Interviewer: This site mixes greasy patches with charged side chains and exposed backbone, so a binder must cover the former without leaving polar groups unpaired. The target is a Roadblock/LAMTOR2 domain-containing protein from Candidatus Lokiarchaeota, and the binder is a nanobody, numbered sequentially along its chain.

Target: MSDEQLRYLLQTIMDNIDGVRSAAIVSAEGLIVQAILEEGISDIKLAAMTATILSVSERVLVELKSGTLDVCILQGDEGNFCVMQASKELIVAVCLDIDARMDTAFIEMRKVSEQIKSIT

Starting binder: EVQLVESGGGLVQPGGSLTLSCAASGSIYILDLMAWYRQAPGKKRELVAGIFSDGIPLYMDSVKGRFTISRDNAKNSVYLQMNSLRAEDTAVYYCAAVDLDPYGSAREYWGQGTLVTVSS

Designer: Every structure and outcome here reflects a computed view of the interface, not a laboratory measurement. Each candidate mutates the parent sequence, meaning the best binder so far.

Interviewer: Binder Val98 rests against target Ser42, Ile44 and Lys45. Does V98H favour or disfavour binding?

Designer: It strongly disfavours predicted binding. No reliable pose emerges, perhaps because a larger, polar ring fits valine's space poorly.

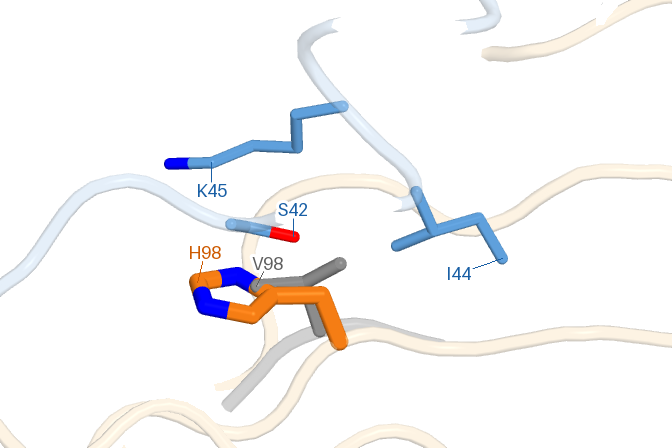
V98H beside target Ser42, Ile44 and Lys45, with the old side chain gray, the new one orange and target residues blue. Here and below, any dashes link polar atoms that lie close in one sampled model; a bond that most other predictions lack is treated as absent in the text.

Interviewer: Binder Leu58 touches target Ala48, Met49 and Thr52, while binder Glu108 hydrogen-bonds to target Ser42 and the Asp43 and Ile44 backbone. Does L58I+E108H damage binding?

Designer: It does; modelled binding suffers. Ile58 loses target Met49, and His108 bonds to target Ser42 and Asp43 but drops the backbone bonds. Binder Tyr37, Val98 and Trp110 also lose contacts. Either mutation could be responsible.

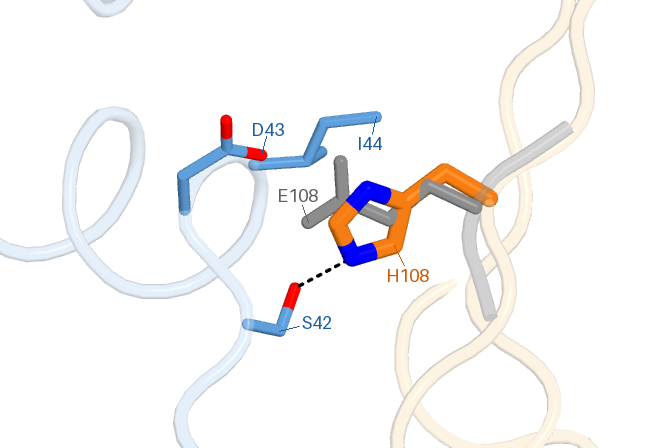
E108H beside target Ser42, Asp43 and Ile44.

Interviewer: Binder Phe52 lies against target Met49, and binder Tyr59 grazes target Thr52. Does F52L+Y59F give better affinity than the parent sequence?

Designer: No, far poorer predicted affinity, with no dependable pose. Losing the ring at 52 may matter, but this pair cannot separate that from losing tyrosine's hydroxyl.

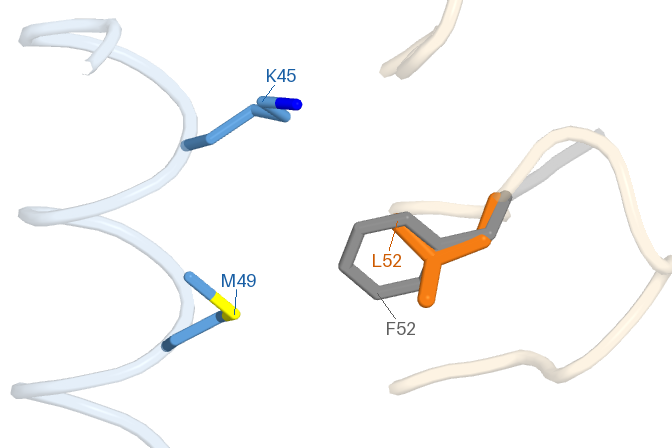
F52L overlaid on the parent's pose, with target Lys45 and Met49.

Interviewer: L58Y+V98Q replaces the leucine by target Met49 and the valine by target Ile44. Does it raise, lower or preserve binding?

Designer: It lowers predicted binding sharply, leaving the pose uncertain. Tyrosine may crowd the target helix, or glutamine, like histidine, may be too large and polar for position 98.

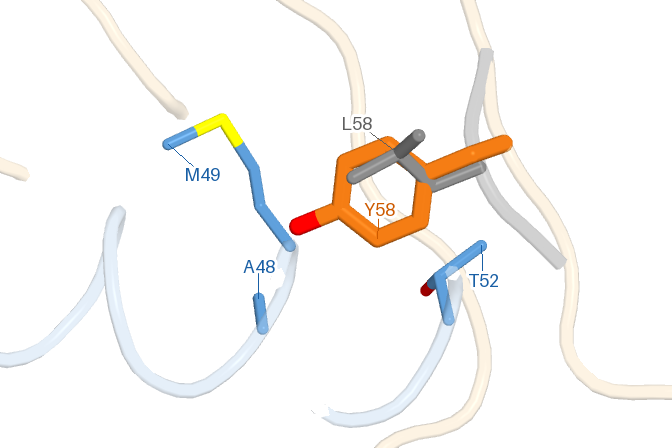
L58Y beside target Ala48, Met49 and Thr52.

Interviewer: Binder Asp32 forms a salt bridge with target Lys45, and binder Leu33 leans on that lysine. Does D32S+L33Q strengthen the hold?

Designer: No, computed binding gets much weaker, and the binder cannot be placed reliably. Lysine has a charged tip and a hydrocarbon stem, and this pair plausibly removes a partner for each.

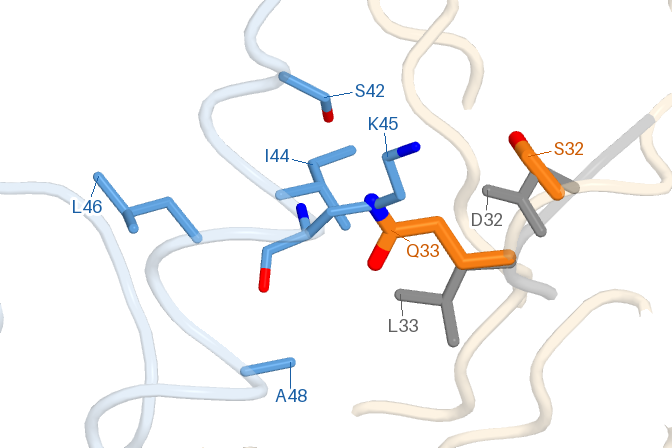
D32S+L33Q overlaid on the parent's pose, with target Ser42, Ile44, Lys45, Leu46 and Ala48.

Interviewer: L33G+Y59R changes that same leucine and the tyrosine skimming target Thr52. Is it affinity-enhancing, affinity-reducing or neutral?

Designer: Strongly affinity-reducing in the prediction, without a trustworthy pose. Glycine removes the side chain beside target Lys45 and may loosen the loop, though arginine's added charge could also contribute.

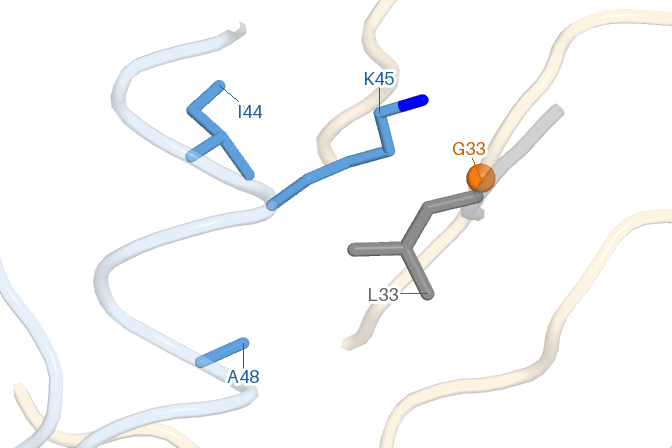
L33G overlaid on the parent's pose, with target Ile44, Lys45 and Ala48.

Interviewer: Does F52I alone, replacing the ring against target Met49, favour or disfavour binding?

Designer: It heavily disfavours modelled binding, and no convincing pose remains. Isoleucine is hydrophobic too, so phenylalanine's reach or flat face probably matters.

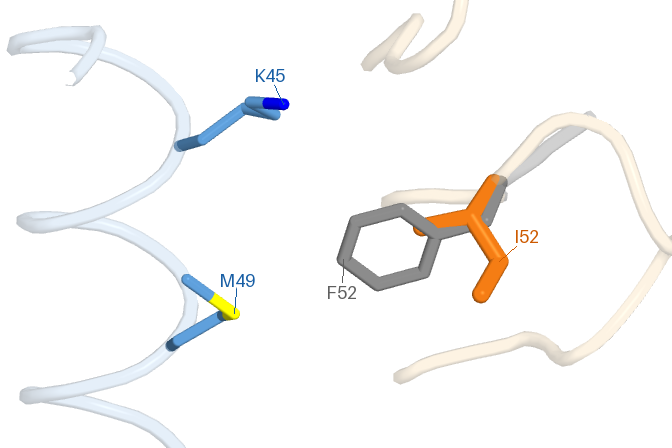
F52I overlaid on the parent's pose, with target Lys45 and Met49.

Interviewer: Binder Ala106 touches target Ser42. Does A106S damage binding?

Designer: It doesn't; predicted binding is stable. Ser106 keeps that contact, and its hydroxyl apparently adds little. The parent sequence stays.

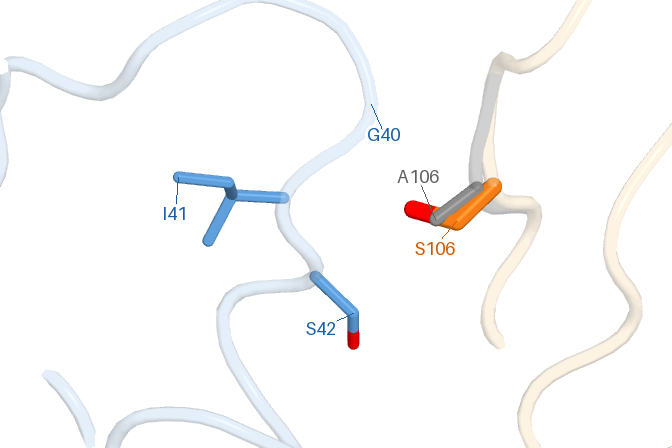
A106S beside target Gly40, Ile41 and Ser42.

Interviewer: D32E+S105H changes the aspartate paired with target Lys45 and a serine brushing target Glu39 and Gly40. Is affinity better?

Designer: No, expected affinity is about equal, so neither carries forward. Glu32 keeps the salt bridge, it and binder Phe52 settle against target Lys45, and His105 meets target Glu39. Losses elsewhere, including binder Asp61's hydrogen bond to target Ser55, may offset these gains.

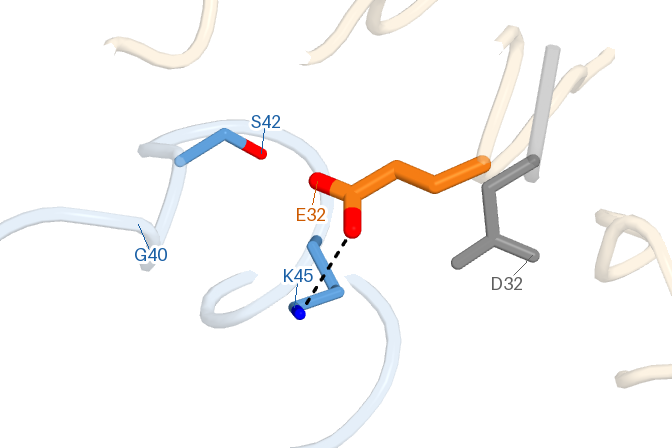
D32E beside target Gly40, Ser42 and Lys45.

Interviewer: Binder Ile56 has no consistent target contact. Does I56F raise, lower or preserve binding?

Designer: It raises predicted binding and joins the parent sequence. Phe56 has no lasting contact either, so the effect looks indirect. Binder Phe52 gains contact with target Lys45 as binder Val98 loses it, while binder Gly104 and Ser105 gain hydrogen bonds to target Gly40 and Glu39, respectively.

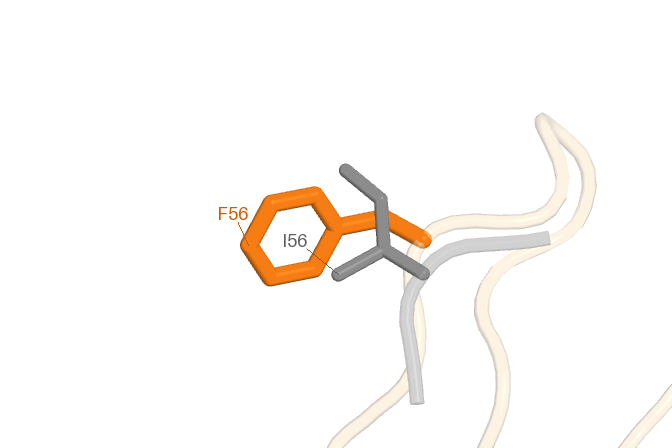
I56F, with no target residue close enough to draw.

Interviewer: Binder Asp32 now lies along target Lys45 as well as pairing with its charge, and binder Ala97 grazes target Ile44. Does D32G+A97V strengthen the hold?

Designer: No, modelled binding gets far weaker, with no settled pose. Losing the salt bridge is a plausible cause, but so is crowding by valine.

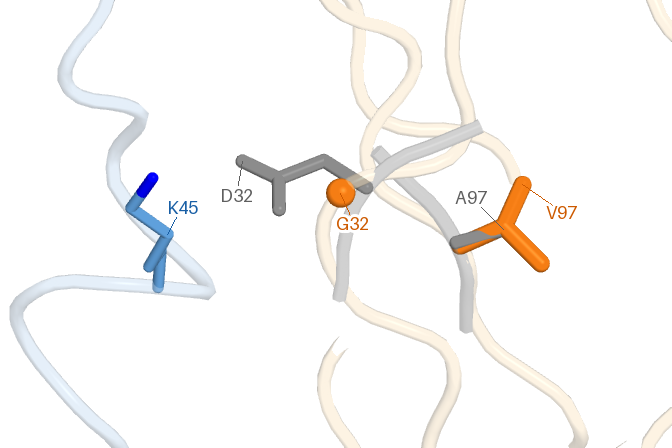
D32G+A97V overlaid on the parent's pose, with target Lys45.

Interviewer: Binder Glu108 bonds to the backbone of target Asp43 and Ile44, yet sits near Asp43's negative charge. How would you classify E108M?

Designer: As severely affinity-reducing in the prediction, with the pose unresolved. Methionine removes the repulsion but also the oxygens that accept backbone hydrogen bonds, which probably matter more.

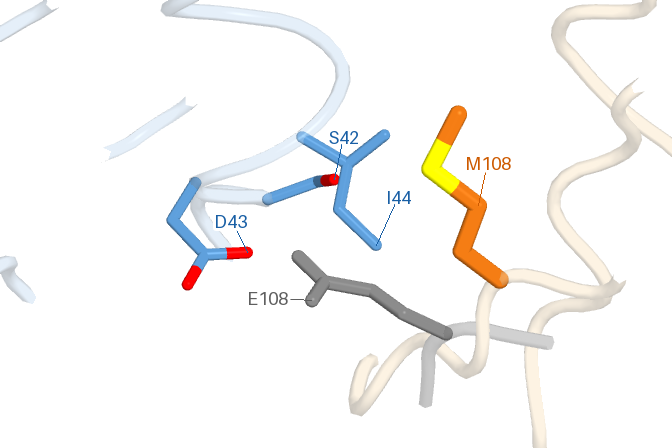
E108M beside target Ser42, Asp43 and Ile44.

Interviewer: Binder Ile30 makes no persistent contact, and binder Ala106 meets target Ser42. Does I30N+A106V favour or disfavour binding?

Designer: It favours computed binding, and both carry forward. Val106 spans target Gly40, Ile41 and Ser42, although the hydrogen bonds from binder Gly104 and Ser105 disappear. Asn30 still lacks a steady partner, so valine's broader coverage is a tempting explanation, but neither mutation is isolated.

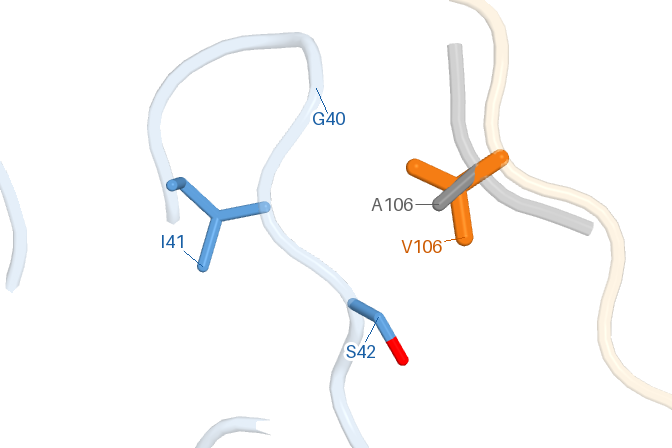
A106V beside target Gly40, Ile41 and Ser42.

Interviewer: Binder Ser105 now only brushes target Glu39, while binder Glu108 bonds to target Ser42 and the neighbouring backbone. Does S105R+E108D damage binding?

Designer: It doesn't; predicted binding improves, and both enter the parent sequence. Asp108 keeps those hydrogen bonds without the close approach to target Asp43's charge, and binder Ala96 gains contact with target Ile44. The shorter acid may fit better, though Arg105, while only grazing target Glu39, could add attraction.

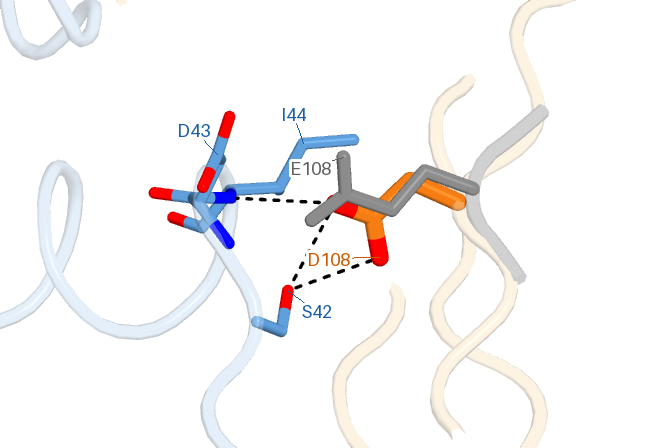
E108D beside target Ser42, Asp43 and Ile44.

Interviewer: Binder Asp99 has no regular target partner, and binder Val106 covers target Gly40 through Ser42. Does D99E+V106P give better affinity?

Designer: No, about equal modelled affinity, so the parent sequence stands. Pro106 covers the same stretch, suggesting another compact nonpolar residue can serve, and Glu99 remains unengaged. Binder Ala96 loses its contact, and binder Asp108 nears target Asp43's charge.

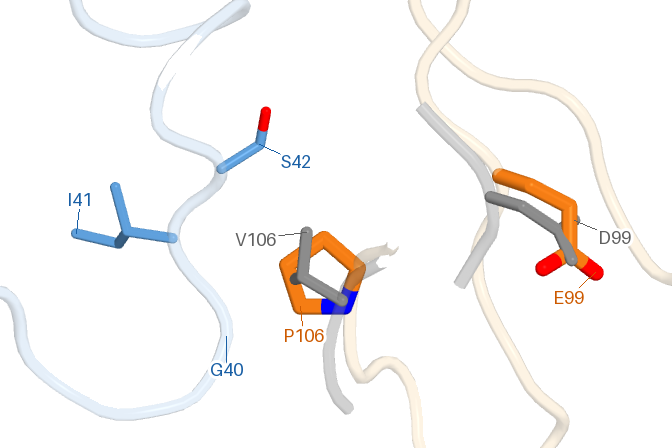
D99E+V106P with target Gly40, Ile41 and Ser42.

Interviewer: Binder Leu33 still leans on target Lys45. Does L33Q alone raise, lower or preserve binding?

Designer: It greatly lowers predicted binding. Gln33 still touches the lysine, and binder Asp108 approaches target Asp43's charge, but that hardly explains so large a drop. Leucine's nonpolar bulk may be what counts, consistent with the earlier glycine candidate.

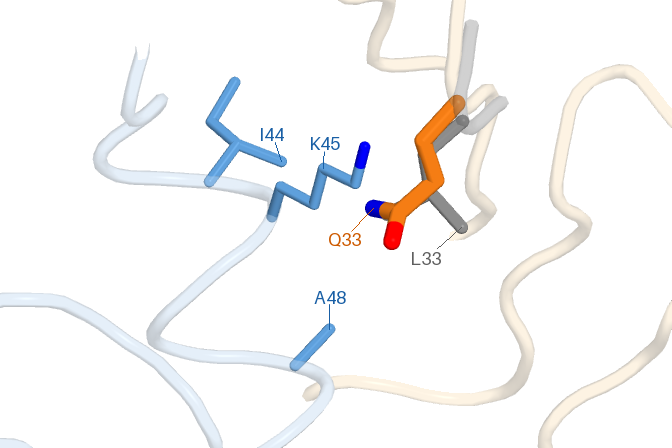
L33Q beside target Ile44, Lys45 and Ala48.

Interviewer: Binder Phe52 rests against target Lys45 and Met49, and binder Tyr109 skims target Ile44. Does F52L+Y109W strengthen the hold?

Designer: No, expected binding gets much weaker. Leu52 loses target Met49 and scarcely reaches Lys45, Trp109 finds no steady contact, and binder Asp108 loses its bonds to target Ser42 and Asp43. This fits a need for the ring at 52, although tryptophan may share the blame.

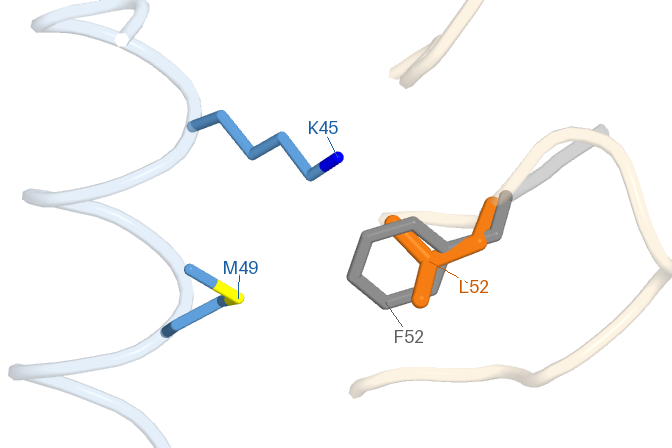
F52L beside target Lys45 and Met49.

Interviewer: Which candidate ranks highest overall?

Designer: The one carrying I30N+I56F+S105R+A106V+E108D. Its predicted binding is far better than the starting binder's, and its interface is modelled with confidence.

Final binder: EVQLVESGGGLVQPGGSLTLSCAASGSIYNLDLMAWYRQAPGKKRELVAGIFSDGFPLYMDSVKGRFTISRDNAKNSVYLQMNSLRAEDTAVYYCAAVDLDPYGRVRDYWGQGTLVTVSS

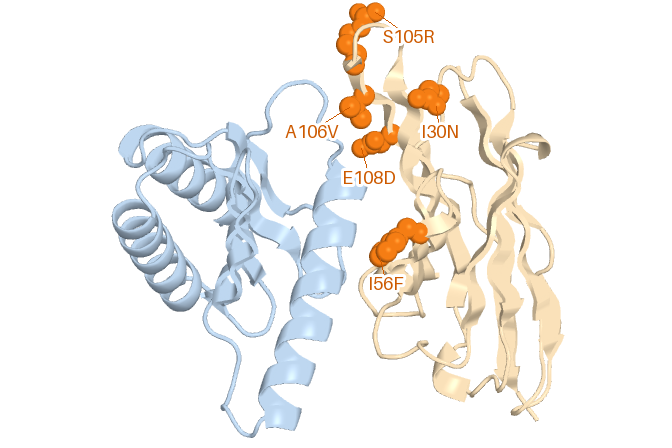
The final complex, with the target pale blue, the binder pale orange and side chains that differ from the start as orange spheres.

Interviewer: What does this target want from a binder?

Designer: The predictions favour well-fitted nonpolar side chains around target Ile44, Lys45 and Met49. Binder Leu33, Phe52 and Val98 have the clearest support, since a single mutation at each is very costly. They also favour an acid at binder position 108 to accept hydrogen bonds from target Ser42 and the adjoining backbone.

Paired mutations suggest, less firmly, aspartate as that acid, either acid at binder position 32 facing target Lys45, and valine or proline at binder position 106 against the target loop. Binder Phe56 appears to help indirectly. Binder Leu58 covers the target helix, while framework residues including Tyr37, Leu47 and Trp110 meet target Glu29 through Leu31, though no candidate varies those framework positions.

The predictions argue against polar replacements at binder positions 33 and 98, trading the ring at 52 for a branched side chain, and removing the acid at 108 or, more tentatively, at 32.